# Substitutions in a minibinder against muconolactone Delta-isomerase

The surface this binder covered on muconolactone Delta-isomerase, an enzyme from Pseudomonadota, combined short stretches of helix and loop. It offered prolines, leucines and tyrosines, with charged side chains nearby.

Target sequence: MLFLIHFEVTVPADTPTELKEQLRQGEHARAFEFIEAGKLRRIWRPVGTADTCCIWEADSLEELHAAVRSLPLYPYMKLSVTPLVEHPVAVAWKKEHGPMPAF

Starting binder, 79 residues: FEEELLRELRRVVERVAARAPSETIANIARMALPSLRRDLRRIREEFRRGRHGTRRRIRRERRKALRRYARVLRPNLNA

In silico complex, binder last:
């Protein structure tokens, strides 16, 4: 299953600088693990924000929740999750033309 | 006094690390201890050049430092 996820992150303003850097580095390292595992499929910055927008693959809501909760910044996140299905246009295109155009 | 603050933070760190959903989170929590020790020593050094009336402020500033670390770590206990 694919999920469209939007992350808004707010770390406490008085967070010690070294700890804030460790949180940032740990977040990147954990995200790389999910990319390599084929779970974090796409990741973007919504234009004009410090937010994150991504396509995440998981086989259940429990798997998705466990994955997101394992991110160091999870306690400071405000998430929205939109489950996705294949659009009829994409189904028709694949039948007639082959794979969807690549990014 | 420094050791008391470090023991207080160590208890939080150990609880966070034991409950962490990933080893990454556990390692970040553990790094808070040496980081707080450095901050506590920095606060002491900055105040050693001042004498009268600064010891009460040193204790206050060092406890504030502990609270900043604890504030960041505590949400991981509930996540």
């Amino acid at each position: 299953m694919l999920f469209l996820i939007h992350f808004e992150v707010t770390v406490p303003a008085d967070t010690p600088t070294e700890l804030k850097e460790q949180l940032r580095q740990g977040e990147h390292a954990r995200a790389f693990e999910f990319i390599e595992a084929g779970k974090l499929r796409r990741i973007w910055r919504p234009v004009g924000t410090a937010d994150t927008c991504c396509i995440w693959e998981a086989d259940s809501l429990e798997e998705l929740h466990a994955a997101v909760r394992s991110l160091p910044l999870y306690p400071y996140m405000k998430l929205s999750v939109t489950p996705l299905v294949e659009h009829p246009v994409a189904v028709a295109w694949k039948k007639e033309h082959g794979p969807m155009p690549a990014f | 006094f420094e050791e008391e603050l470090l023991r207080e933070l160590r208890r939080v760190v150990e609880r966070v690390a034991a409950r962490a959903p990933s080893e990454t989170i556990a390692n970040i929590a553990r790094m808070a201890l040496p980081s707080l020790r450095r901050d506590l020593r920095r606060i002491r050094e900055e105040f050693r050049r001042g004498r009268h009336g600064t010891r009460r402020r040193i204790r206050r500033e060092r406890r504030k430092a502990l609270r900043r670390y604890a504030r960041v770590l505590r949400p991981n206990l509930n996540a």

The binder's second helix lay against target E18, Q22, L23 and P72, while its third helix reached target D14, P16, L19 and Y76. Every structure here came from a model, and every effect on binding was predicted from those structures rather than measured. Each round was compared with the parent, the best design up to that point, and substitutions always refer to the binder.

## Round 1: Y69S

Y69S made predicted binding much weaker. In the parent, this third-helix tyrosine rested against target P16 and L19, whereas the serine variant could not be placed reliably. Aromatic rings pair well with proline and leucine, and serine probably left too little nonpolar surface to cover them.

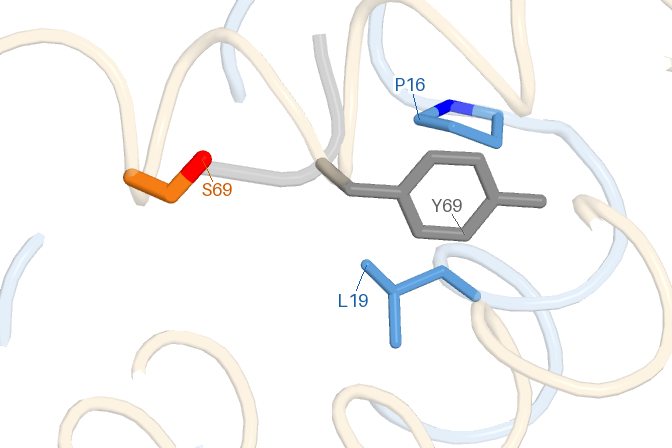
Y69S overlaid on the parent's pose near target P16 and L19, with the old side chain gray, the new one orange and target residues blue. Only one of the repeated predictions is pictured each time, with dashes for its possible hydrogen bonds; a bond that most other predictions lack is treated as absent in the text.

## Round 2: I28L

Predicted affinity decreased with I28L. The isoleucine, on the second helix, had fitted against target Q22, L23 and P72, but leucine yielded no trustworthy binding arrangement. The two are isomers, so the site may have been sensitive to shape, particularly branching close to the backbone.

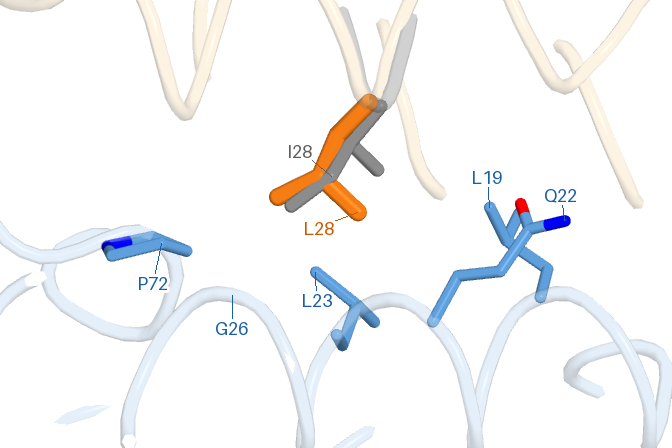
I28L with target L19, Q22, L23, G26 and P72.

## Round 3: R68H, R71K and A79G

Together, R68H, R71K and A79G were predicted to be deleterious. The binder shifted, with H68 keeping the arginine's contacts to target D14 and P16, adding P12 and T15, and hydrogen bonding to D14. K71 gave up the D14 salt bridge and moved to target P75 and Y76. The terminal G79 kept its backbone hydrogen bond to target R69 but no longer touched Y74.

Binder S22 also lost its hydrogen bond to target S70. These losses may have outweighed the histidine's gains, though no single substitution could be blamed.

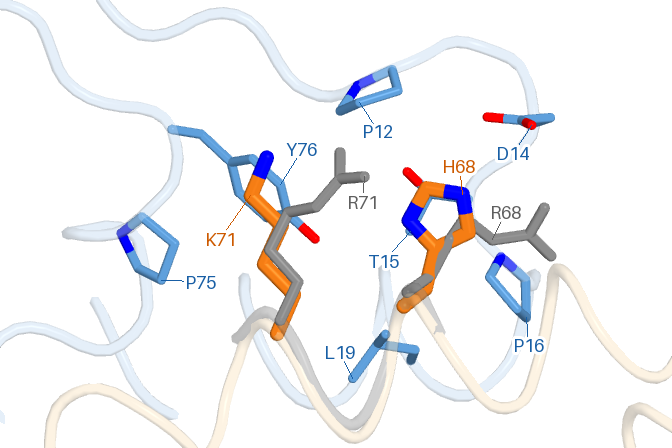
R68H and R71K, with the parent overlaid on the new pose, near target P12, D14, P16, P75 and Y76.

## Round 4: P21V, I28K and Y69L

The modelled interface deteriorated sharply with P21V, I28K and Y69L, and no dependable pose emerged. Binder P21 had sat in a loop against target R69 and S70. Its replacement came with a charge at the largely nonpolar site of I28 and the loss of the ring over target P16 and L19, any of which could have mattered.

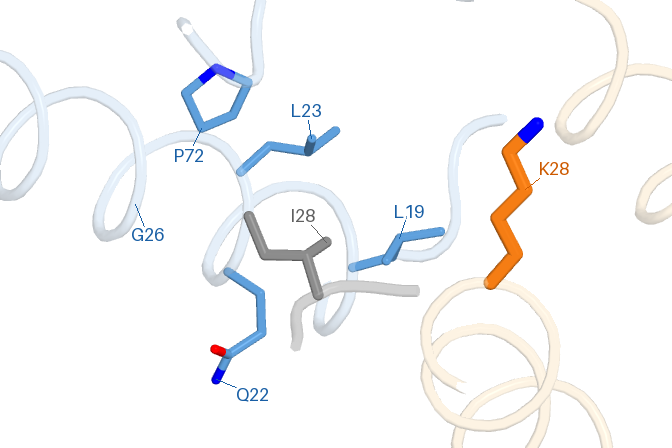
I28K overlaid on the parent's pose beside target L19, Q22, L23 and P72.

## Round 5: Y69L

On its own, Y69L was predicted to be strongly deleterious, enough to account for the previous round. The model again could not settle on a complex. Leucine is hydrophobic, so covering target P16 and L19 apparently took more than that, perhaps the tyrosine's reach or flat face.

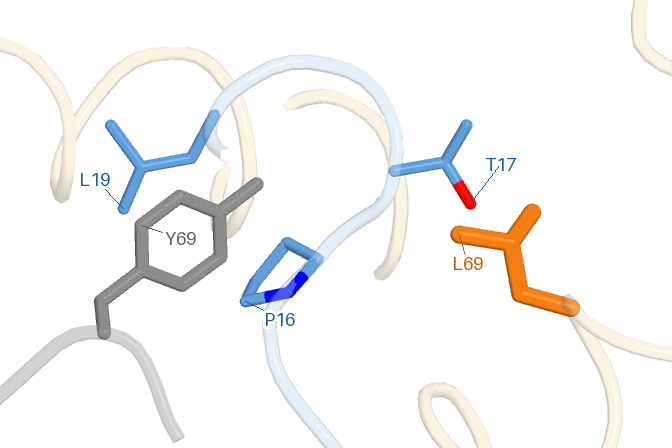
Y69L overlaid on the parent's pose near target P16, T17 and L19.

## Round 6: V72G

V72G brought a large drop in predicted affinity. This third-helix valine had nestled against target T15 and L19 while its backbone hydrogen bonded to target Y76. With glycine, the binder's placement became uncertain, plausibly because it removed that packing and loosened the helix presenting the bond.

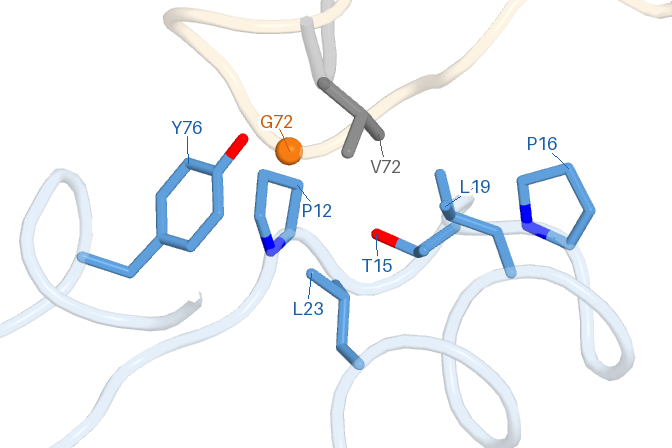
V72G with target T15, P16, L19 and Y76.

## Round 7: V72Y

Predicted binding was also far weaker with V72Y, which gave no credible pose. Tyrosine is probably too bulky for the space by target T15 and L19. Taken with glycine, it suggested a snug site for a compact side chain.

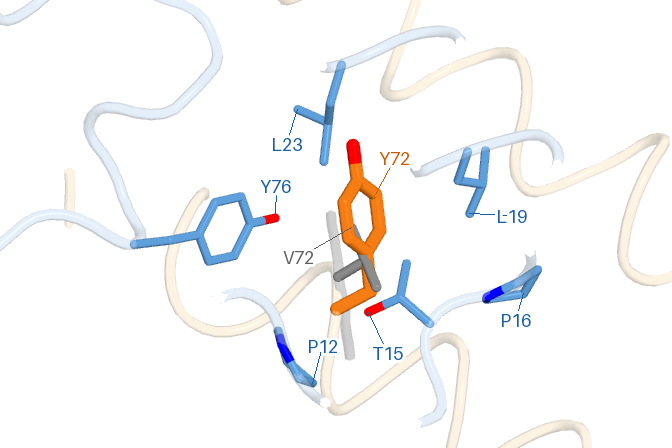
V72Y with target T15, P16, L19 and Y76.

## Round 8: N76F

The modelled interface improved greatly with N76F. The asparagine, late in the third helix, had only grazed target P72, P75 and Y76, whereas phenylalanine lay firmly against them. A broad ring probably suited this proline and tyrosine surface better than a small amide did.

Elsewhere, binder T24 reached target P72, R71 reached target P12, and A79 reached target P75. This variant became the parent.

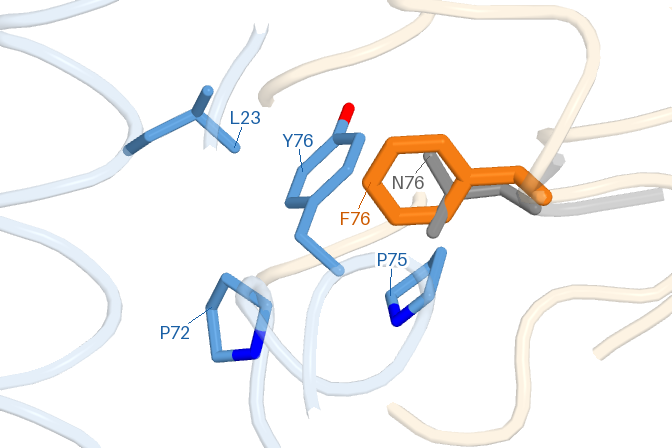
N76F with target L23, P72, P75 and Y76.

## Round 9: M31Q, R38K and R68Q

Combining M31Q, R38K and R68Q weakened predicted binding. Q31 only brushed target Q22, as methionine had, and Q68 stayed against target D14 and P16. The clearest change was on the second helix, where R38 had formed a salt bridge with target E18 and lysine made no lasting contact. Arginine's longer reach may have mattered, although it was not tested separately and binder A79 also left target P75.

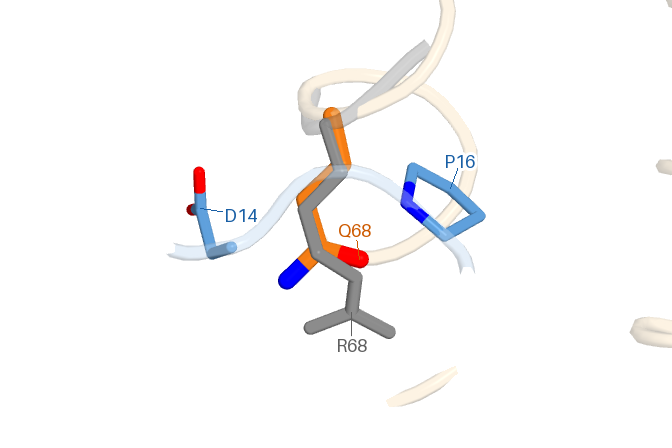
R68Q with target D14 and P16.

## Round 10: P21E, I28V and F76H

Predicted affinity increased with P21E, I28V and F76H. E21 replaced the proline's packing with a salt bridge to target R69. V28, branched near the backbone like isoleucine, kept target Q22 and L23 and exchanged P72 for L19. H76 also let go of target P72, but held its ring against target P75 and Y76 and added a hydrogen bond to the latter.

Binder T24 and N27 picked up target L23 and Q22, respectively, while S22 and I25 left target S70. The new polar pairings and reseated helix could each have helped. All three substitutions were carried forward in the new parent.

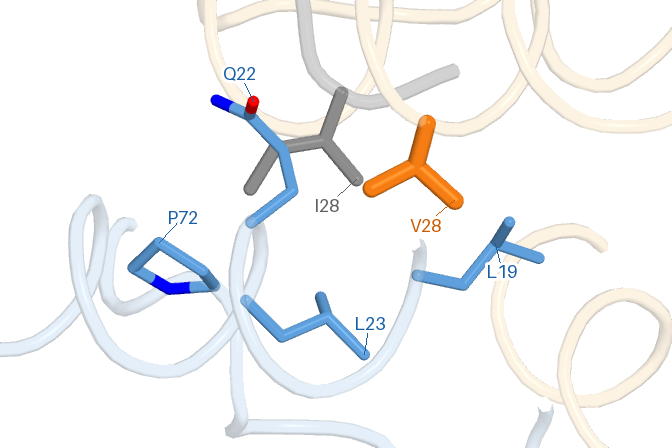
I28V with target L19, Q22, L23 and P72.

## Round 11: P75R

P75R was predicted to be highly deleterious. The binder's proline had rested on target Y76, and arginine kept that contact while also touching target P75 and hydrogen bonding to its backbone. Across the interface, however, binder T24, N27 and V28 lost target L23, Q22 and L19, respectively. The proline may have shaped the end of the third helix in a way that let both helices seat together.

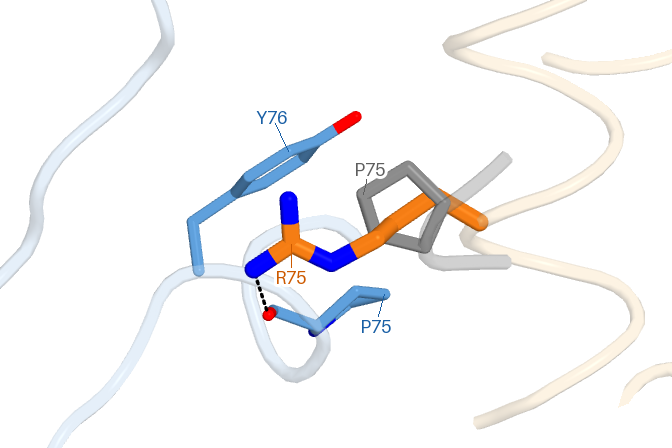
Binder P75R with target P75 and Y76.

## Round 12: A65L, P75R and H76F

With A65L, P75R and H76F, predicted binding was much weaker. L65 reached target P16 from a position that had made no regular contact, and R75 behaved as before. F76 lay against target L23, P72 and P75 but lacked the histidine's hydrogen bond. The same second-helix contacts disappeared, so the added hydrophobic packing did not appear to offset P75R.

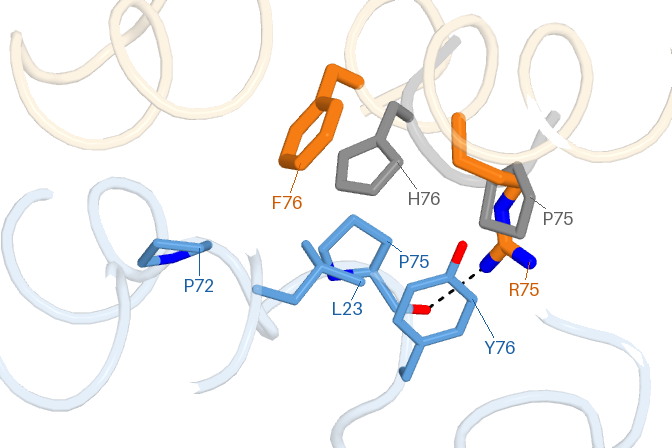
Binder H76F and P75R with target L23, P72, P75 and Y76.

## Round 13: N27Q, P75R and H76F

N27Q, P75R and H76F lowered predicted affinity substantially. Q27 lost the asparagine's contact with target Q22, and binder V28 left target L19 and Q22. R75 again bonded to the target backbone, while F76 covered target P72 and P75. Since P75R alone was so costly in the model, this said little about the other two substitutions.

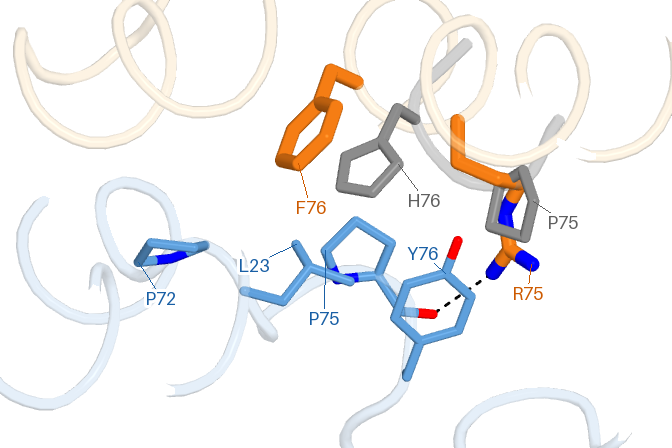
Binder H76F and P75R beside target L23, P72, P75 and Y76.

## Round 14: R38K, R68Q and P75F

The modelled interface deteriorated markedly with R38K, R68Q and P75F. K38 touched target E18 without a salt bridge, Q68 hydrogen bonded to target D14, and F75 lay against target Y74 and P75 instead of Y76. The whole binder shifted, moving its T24 toward target R30 and E33 and breaking the bridge from its E21 to target R69. This fitted a preference for binder P75 and R38 without separating their effects.

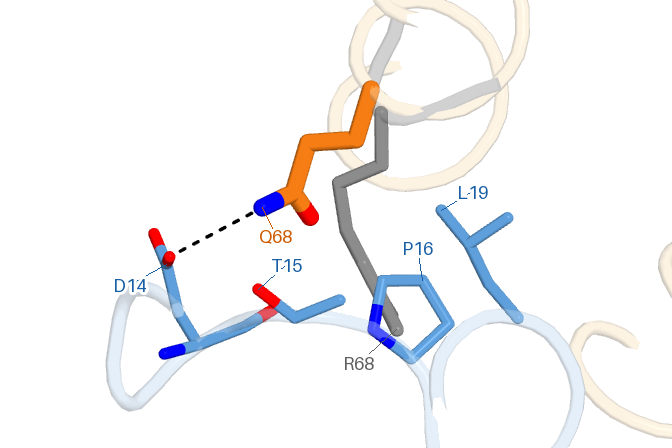
R68Q, with the parent overlaid on the new pose, near target D14, T15, P16 and L19.

## Round 15: T24W, R71W and H76L

Predicted binding fell steeply with T24W, R71W and H76L, and the complex could not be modelled convincingly. Binder T24 had sat against target L23, G26 and P72, where tryptophan may have been too large. The other substitutions removed the side chains that bridged to target D14 and hydrogen bonded to target Y76, leaving several possible causes.

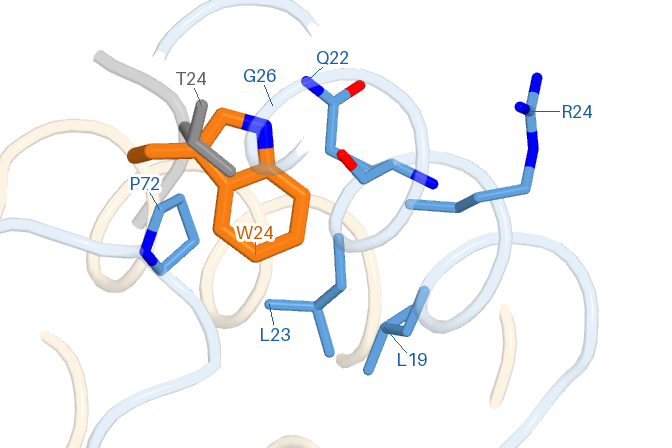
T24W overlaid on the parent's pose near target Q22, L23, G26 and P72.

## Round 16: P34V

P34V caused a large decrease in predicted affinity. Neither residue at this second-helix position touched the target consistently, so direct contacts did not explain it. Binder T24, N27 and V28 nevertheless lost target L23, Q22 and L19, respectively. Proline can bend a helix, and that bend may have positioned them.

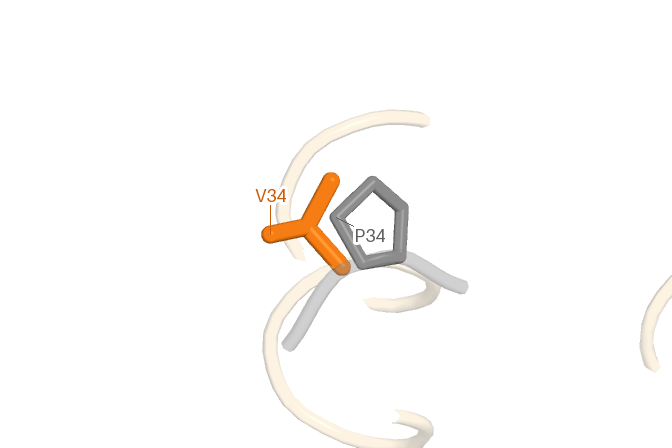
P34V, with the parent overlaid on the new pose and no target residue close enough to be drawn.

## Round 17: R68K, Y69D and V72T

The combination of R68K, Y69D and V72T was predicted to be severely deleterious and left the pose unresolved. In the parent, these positions covered target D14, T15, P16, L19 and Y76. Aspartate put a charge where the tyrosine ring had been, a likely problem given the earlier results there, while threonine made the valine site more polar. Their individual effects remained unknown.

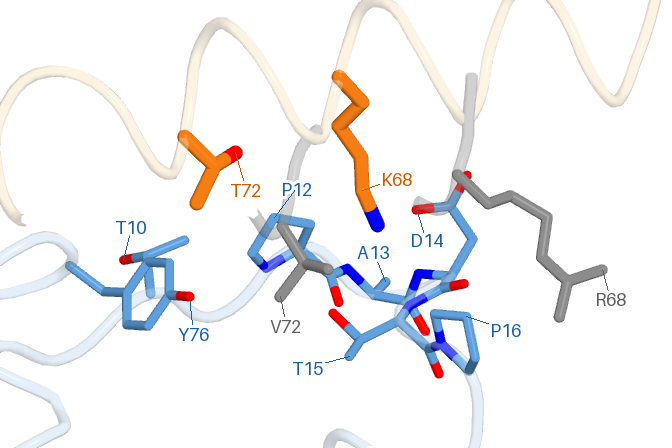
V72T and R68K overlaid on the parent's pose near target D14, T15, P16 and Y76.

## Round 18: E21L, S35Q and R68M

Predicted binding was far weaker with E21L, S35Q and R68M, which produced no reliable complex. Leucine could not bridge to target R69, and methionine removed a positive charge beside target D14. Glutamine added bulk where binder S35 had only skimmed target E18 and L19. Lost charge pairing and crowding were both plausible explanations.

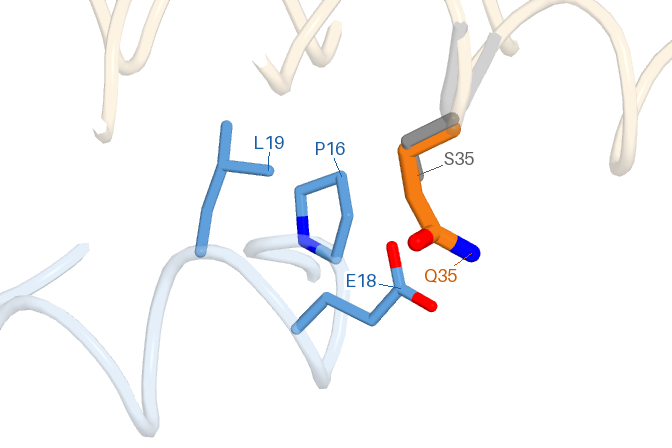
S35Q overlaid on the parent's pose near target P16, E18 and L19.

## What this target wants from a binder

The best design came from round 10 and differed from the start by P21E, I28V and N76H. Its predicted binding was much stronger than the starting binder's, and its interface was modelled with confidence.

Final binder: FEEELLRELRRVVERVAARAESETIANVARMALPSLRRDLRRIREEFRRGRHGTRRRIRRERRKALRRYARVLRPHLNA

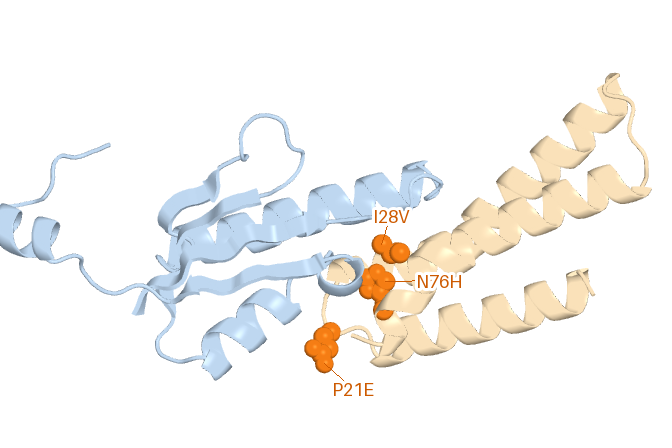
The final complex, with the target pale blue, the binder pale orange and side chains that differ from the start shown as orange spheres.

The predictions favored closely fitted side chains on the binder's third helix: tyrosine at 69 over target P16 and L19, compact valine at 72 by target T15 and Y76, and an aromatic ring at 76 against target P75 and Y76. Phenylalanine's benefit there was isolated, while histidine's came only in combination. On the second helix, they favored isoleucine or valine at 28, facing target Q22 and L23.

Around this packing, the best model paired binder E21 with target R69, binder R38 with target E18, and binder R71 with target D14, although none of these salt bridges was tested alone.

The predictions argued against losing the ring at binder position 69, greatly shrinking or enlarging 72, and putting leucine at 28. They also favored keeping binder P34 and P75, whose replacement disturbed packing elsewhere, even when the new side chain made extra contacts of its own.